# Reading a nanobody interface with RKP, one substitution at a time

The target is RKP, an E3 ubiquitin-protein ligase from Arabidopsis thaliana. The site spans strands and loops that mix charged, polar and hydrophobic side chains.

Target segment: KLHGDLDVSVSQREGISVVHHGVGPPIVGLEEFSICGDIRIVKPPLVLESLALFSSARANACIWKGKWMYEVALETSGIQQLGWATLACPFTDQKGVGDADDSYAFDGRRVSKWNKEAEPYGQSWVAGDVIGCCIDLNCDEIYFYRNGVSLGAAFTGIRKLGPGFGYYPAISLSQGERCELNFGAYPF

Starting binder, a 123-residue nanobody: QVQLQESGGGLVQAGGSLRLSCTTSNFEFKHFAFSWFRQAPGEEREFVGAISYSGGETDYADSVKGRFTISRDNAKNTFYLQMNSLKTEDTAVYYCAADRGLEYTSPSEYDYWGQGTQVTVSS

Computed backbone of the complex, before any changes:
């Protein structure tokens, strides 16, 4: 669930050399022009299915300050990499959220957290689970919830490099994986 | 482009050993699970063994358990099959296959395959 009155900060590419105070669009969605792979999108609600072997997407809002959360309702229980990535984080047919050092992911199929390398973390997930993806930019931490229960801090000392370092909600999906995203437009 | 290439095949006498290698390129190797399959003339591809993305789990066909060992070396982007106590029925073309994240026993689950390397075990 979205907690408190924290602002969502949004960066726009134009004026990157100028201080960005992004407030995302009134309703946060996906940045569809930057999708890597092939994702079928259904709206409303925002449901994604990967049609390629591996696909990645970012929300169209970034967060550079405060505490923020979004939720992912799993419709399938295979490999998904759920978390946070900067605008510059490269997505390719082989790289997704958590593969570069400026992205961080939880993967409940392999029960791992990813930031360049995998480490054991969290619990296995099943279809029907709701995963909370949380970032705390006051404390530089990323943590996840499963069905409202904390899985503990996944990452501390998260990377803050260069101007425009803001973090976007970001997900990667293996082929056939489906999920529903809630960026806070609905009660968690 | 992503590639898998087997090497190490050849002719060996029964009771002998061979080590097959599967070298990968353009993979994020640490994410991938790998499997070995084999195919004798006129037969379907048969599961030999698999190793998880982390290397922490391995699985083997009953016919090769105790004789074959699968390992991986992430620093070299290479996946191995050590074959000991070889039998004439091990004669086949050996294929490596890859999946991003999971290992399977069915060939139909894999989209990434090597070209194969021949292993011939003489009596």
């Amino acid at each position: 669930k979205l907690h408190g009155d924290l602002d969502v900060s949004v960066s726009q590419r134009e004026g990157i050399s100028v201080v960005h105070h992004g407030v995302g669009p009134p309703i946060v969605g996906l940045e569809e022009f930057s999708i890597c792979g092939d994702i079928r999108i259904v709206k409303p609600p925002l449901v994604l299915e990967s049609l390629a072997l591996f696909s990645s997407a970012r929300a169209n809002a970034c967060i550079w300050k405060g505490k923020w959360m979004y939720e992912v309702a799993l419709e399938t229980s295979g490999i998904q990499q759920l978390g946070w990535a900067t605008l510059a984080c490269p997505f390719t047919d082989q790289k997704g959220v958590g593969d570069a050092d400026d992205s961080y992911a939880f993967d409940g199929r392999r029960v791992s957290k990813w930031n360049k390398e995998a480490e054991p973390y969290g619990q296995s997930w099943v279809a029907g689970d709701v995963i909370g993806c949380c970032i705390d930019l006051n404390c530089d931490e990323i943590y996840f919830y499963r069905n409202g229960v904390s899985l503990g801090a996944a990452f501390t000392g998260i990377r803050k490099l260069g101007p425009g370092f803001g973090y976007y909600p970001a997900i990667s999906l293996s082929q056939g994986e489906r999920c529903e995203l809630n960026f806070g437009a609905y009660p968690f | 482009q992503v590639q898998l290439q087997e090497s190490g095949g050849g002719l060996v006498q029964a009771g002998g050993s061979l080590r097959l290698s599967c070298t990968t390129s353009n993979f994020e190797f640490k994410h991938f699970a790998f499997s070995w399959f084999r195919q004798a003339p006129g037969e379907e591809r048969e599961f030999v063994g698999a190793i998880s993305y982390s290397g922490g789990e391995t699985d083997y066909a009953d016919s090769v358990k105790g004789r074959f060992t699968i390992s991986r070396d992430n620093a070299k982007n290479t996946f191995y099959l050590q074959m000991n106590s070889l039998k004439t029925e091990d004669t086949a073309v050996y294929y490596c296959a890859a999946d991003r994240g999971l290992e399977y026993t069915s060939p139909s689950e894999y989209d990434y395959w090597g070209q194969g390397t021949q292993v011939t075990v003489s009596s």

All structures and changes in binding described here are computed predictions, not measurements. Numbering runs sequentially along each chain, without an antibody scheme.

At the start, the binder's CDR1 loop lies against target Gln94, Lys95 and Asp99, while CDR2 meets target Arg110 and Trp114. CDR3 reaches target Leu53, Phe54 and Ile79. Each candidate is compared with the parent sequence, meaning the best design so far.

## 1. K30V

Does K30V retain, exceed or fall short of the parent sequence's binding?

It is predicted to retain it, and the parent sequence stays unchanged. In CDR1, Lys30 hydrogen-bonds to the backbone of target Lys116, whereas valine only grazes target Trp114. Binder His31 also loses its hydrogen bonds to target Arg110, so these bonds appear dispensable here.

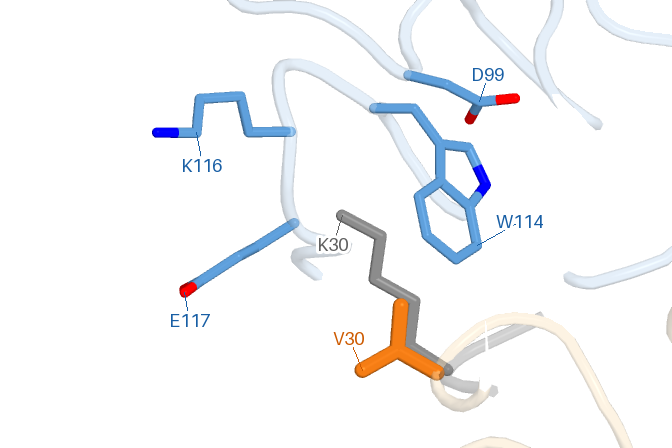
K30V, with the old side chain in gray, the new one in orange, and target Asp99, Trp114, Lys116 and Glu117 in blue. These views use one predicted model apiece and draw its polar contacts as dashes; the text goes by what most predictions agree on, which may be fewer bonds.

## 2. Y53R

Is Y53R favourable or unfavourable for binding?

Strongly unfavourable, by prediction. Tyr53 in CDR2 rests against target Arg110 and Trp114 and hydrogen-bonds to target Ser112. With arginine, the binder cannot be placed reliably. A plausible cause is trading an aromatic ring for a positive charge beside the target's own arginine.

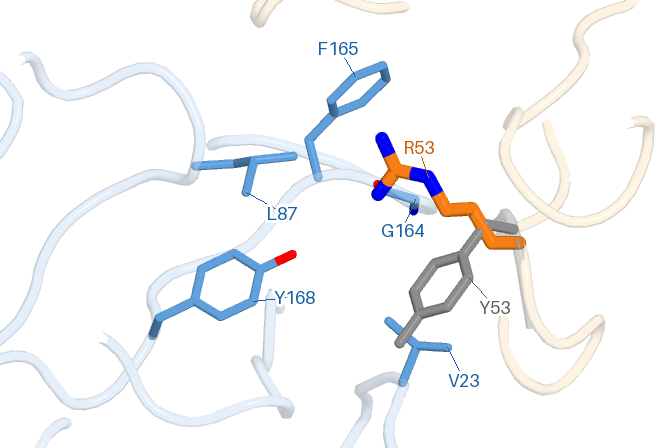
Y53R, with the old binder laid onto the new pose and target Val23, Leu87, Gly164, Phe165 and Tyr168 drawn.

## 3. Y53W

Would you expect Y53W to help this binder engage the target?

Yes, it is predicted to help greatly, and it enters the parent sequence. Tryptophan gives up the bond to target Ser112 but keeps the packing against Arg110 and Trp114 and extends to Ala118. Binder Lys30 also gains a salt bridge to target Glu117. The broader ring probably covers this patch more fully.

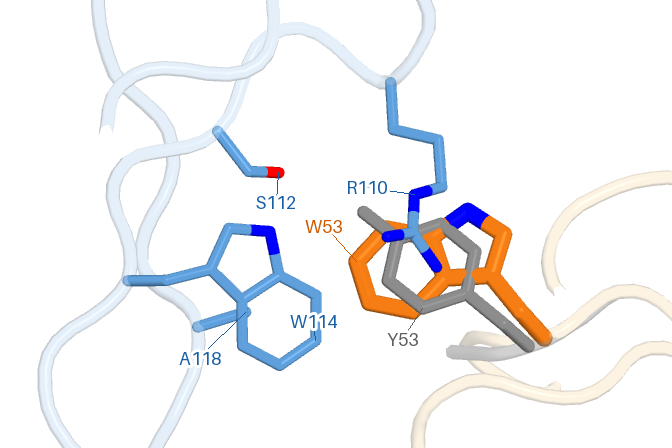
Y53W beside target Arg110, Ser112, Trp114 and Ala118.

## 4. F32W

Does the F32W candidate match, surpass or trail the parent sequence?

It trails in modelled binding. Phe32 in CDR1 lies against target Gln94, while tryptophan hydrogen-bonds to that residue and leans on target Leu53. Binder Val2 loses contact with Gln94, binder Asp111 with Leu53, and the new salt bridge disappears. The larger ring may displace its neighbours.

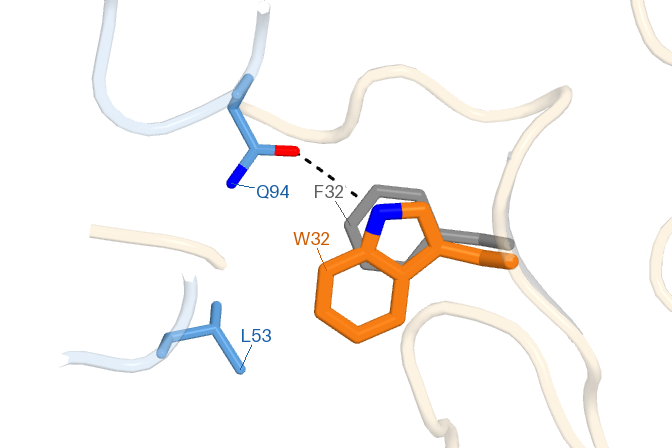
F32W with target Leu53 and Gln94.

## 5. H31D

Does H31D favour or disfavour binding?

It heavily disfavours predicted binding. His31 in CDR1 hydrogen-bonds to target Asp99 and Arg110 and nestles against Asp99 and Trp114. The aspartate candidate has no dependable bound arrangement, perhaps because it removes the ring and brings two negative charges together.

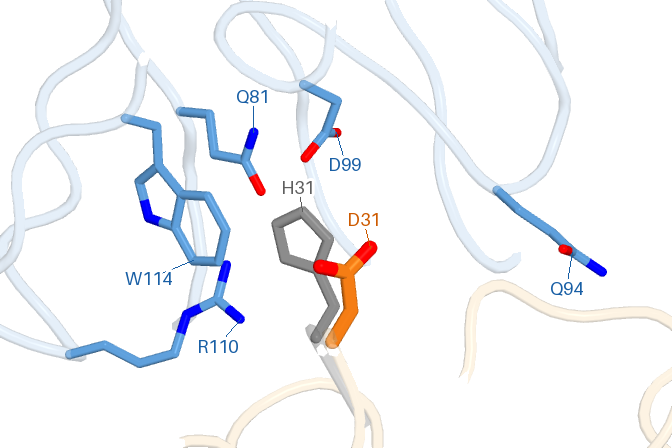
H31D among target Gln81, Gln94, Asp99, Arg110 and Trp114.

## 6. Y112H

Should Y112H help the binder engage RKP?

No, computed engagement seems unaffected, and tyrosine stays. Tyr112 in CDR3 sits against target Leu53, which the smaller histidine only brushes. Binder Val2, Lys30 and Asp111 lose some packing, while the backbone of binder Asn26 gains a possibly compensating hydrogen bond to target Gln94.

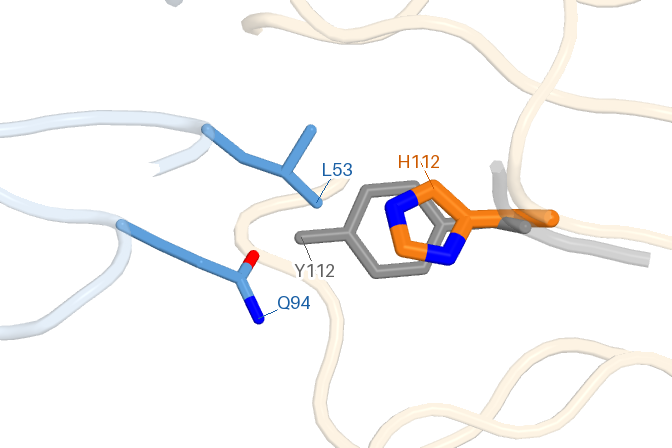
Y112H near target Leu53 and Gln94.

## 7. F32Y

Does binding with F32Y equal, exceed or fall below that of the parent sequence?

It is predicted to exceed it, and the substitution is carried forward alongside Y53W. Tyrosine preserves this CDR1 ring's packing against target Gln94 and adds a hydrogen bond to it. A hydroxyl suits glutamine's polar amide and seems to supply the bond without tryptophan's bulk.

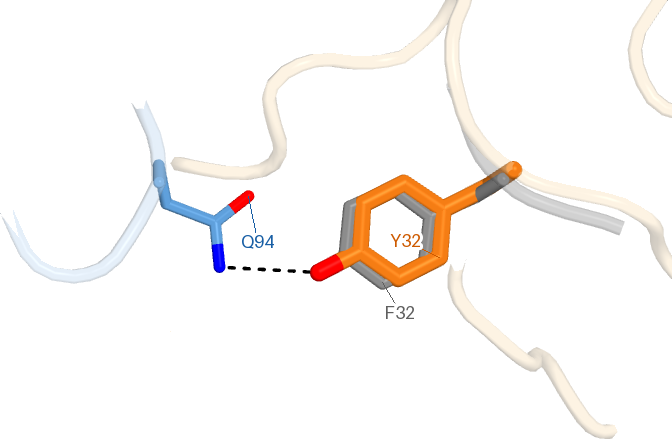
F32Y beside target Gln94.

## 8. Y112R

Is Y112R a favourable or an unfavourable substitution?

Unfavourable, in the prediction. Arginine largely gives up the tyrosine's contact with target Leu53. Binder Leu102 also parts from target Arg109, and binder Glu28 sits near the like-charged target Asp99. Since histidine loosens the Leu53 contact without penalty, arginine's charge or these wider shifts are likelier causes.

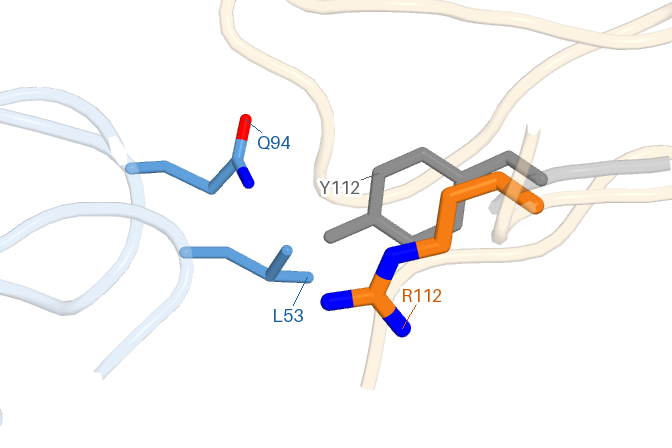
Y112R with target Leu53 and Gln94.

## 9. N26Q

Would you expect N26Q to aid engagement?

No, it is expected to hinder it severely. Both amides at this CDR1 position only skim target Gln94. However, binder Glu28 loses its backbone hydrogen bond to Gln94 and its packing against target Gln94 and Lys95, while binder Phe27 settles against Gln94. The extra methylene may rearrange the loop.

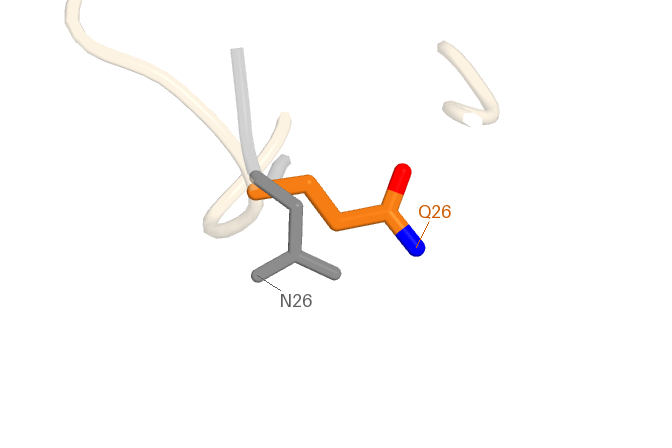
N26Q, with no target residue close enough to draw.

## 10. E28D

Does E28D retain, exceed or fall short of the parent sequence's binding?

It slightly exceeds it in the prediction and joins the parent sequence. Like glutamate, this CDR1 aspartate lies against target Gln94 and Lys95, with a backbone hydrogen bond to the first and a salt bridge to the second. It also sits near the like-charged target Asp99. Binder Lys30 trades its salt bridge with target Glu117 for packing and approaches Lys95. These contacts do not explain the small gain.

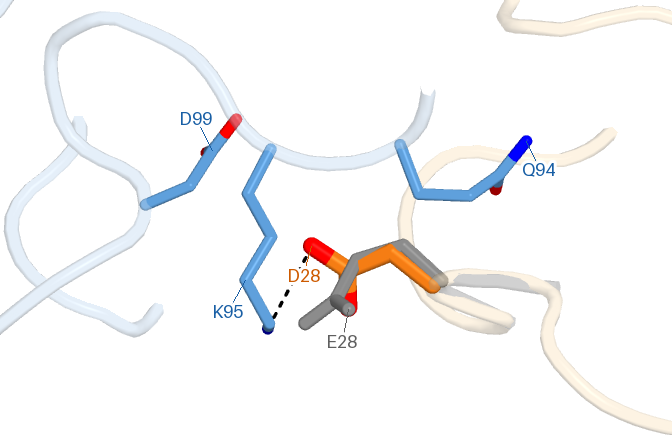
E28D beside target Gln94, Lys95 and Asp99.

## 11. N26Q

With Asp28 now in the binder, is N26Q favourable or unfavourable?

Again it is computed to be very unfavourable. Residue 26 remains peripheral, but Asp28 loses its backbone bond and packing with target Gln94, and binder Val2 loses that contact too. New contacts from binder Phe27, Lys30 and Trp53 do not compensate. The repeated pattern suggests that Asn26 supports the loop's shape.

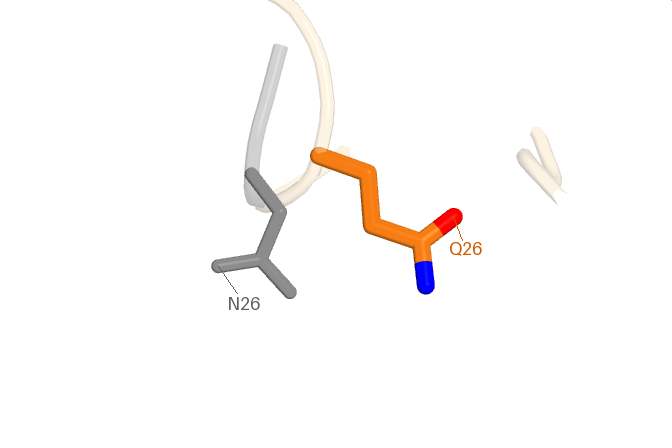
N26Q in close-up, with no target residue in drawing range.

## 12. F27Q

Is F27Q likely to help the binder engage its target?

No, modelled engagement suffers greatly. Phe27 in CDR1 hardly meets target Gln94, and glutamine makes no consistent target contact. Binder Asn26 gains a hydrogen bond and packing with Gln94, but binder Val2 and Asp28 lose their hold on it. The phenyl ring probably braces CDR1 from within.

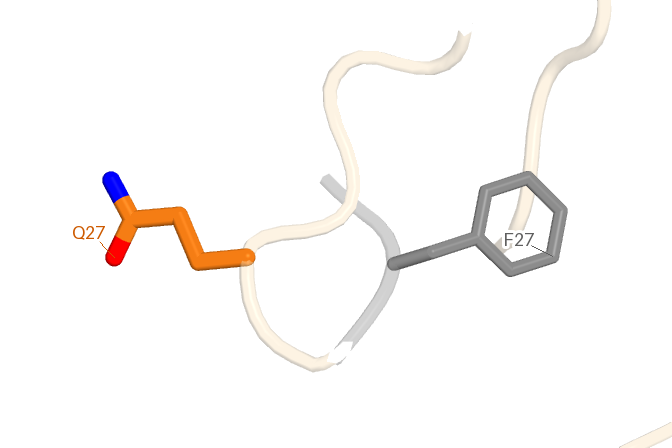
F27Q, with the old binder laid onto the new pose and no target residue near enough to draw.

## 13. D111V

Does the D111V candidate match, surpass or trail the parent sequence?

It roughly matches it in predicted binding and is not adopted. Aspartate and valine at this CDR3 position both rest against target Leu53, although binder Val2 loses contact with target Gln94. A more hydrophobic side chain brings no evident benefit.

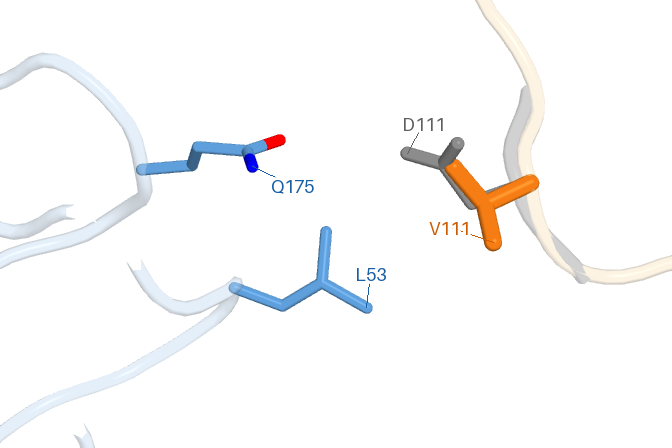
D111V with target Leu53 and Gln175.

## 14. K30Y

Does K30Y work for or against binding?

Against it, according to the prediction. In the parent sequence, CDR1's Lys30 lies along target Trp114 and Glu117 and hydrogen-bonds to the target's Lys116 backbone. Tyrosine loses the bond and only grazes the other two. Valine drops the same bond harmlessly in the starting design, so the ring's bulk or the changed background may be responsible.

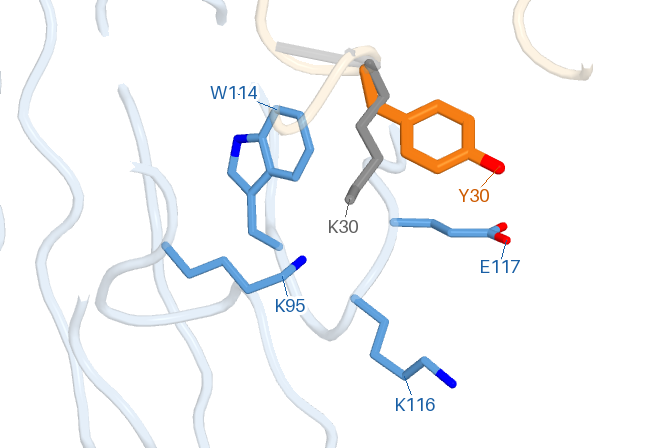
K30Y among target Lys95, Trp114, Lys116 and Glu117.

## Which design ranks highest?

The candidate carrying E28D+F32Y+Y53W does, with a confidently modelled interface and predicted binding far better than at the start.

Its sequence: QVQLQESGGGLVQAGGSLRLSCTTSNFDFKHYAFSWFRQAPGEEREFVGAISWSGGETDYADSVKGRFTISRDNAKNTFYLQMNSLKTEDTAVYYCAADRGLEYTSPSEYDYWGQGTQVTVSS

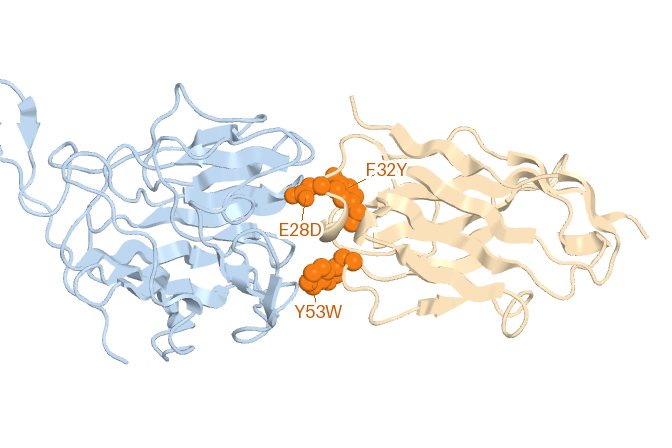
The whole final complex, with the target pale blue, the binder pale orange and the side chains of E28D+F32Y+Y53W as orange spheres.

## What does this target want from a binder?

The predictions favour a broad aromatic ring at binder position 53, covering target Arg110, Trp114 and Ala118. In CDR1 they favour histidine at 31 against target Asp99, tyrosine at 32 against target Gln94, and an acid at 28 facing target Lys95, with aspartate slightly ahead. Binder Asn26 and Phe27 are worth keeping despite scant contact, probably because they position the loop.

In CDR3, Arg100 forms a salt bridge with target Asp99 and hydrogen bonds with target Gln81 and Gln94, while Leu102 covers target Ile79 and Arg109. Neither binder residue is varied, so their preferences remain untested.

Valine at binder position 30 or 111 and histidine at 112 appear tolerated. The predictions argue against arginine at 53 or 112, aspartate at 31, glutamine at 26 or 27, tyrosine at 30 and tryptophan at 32.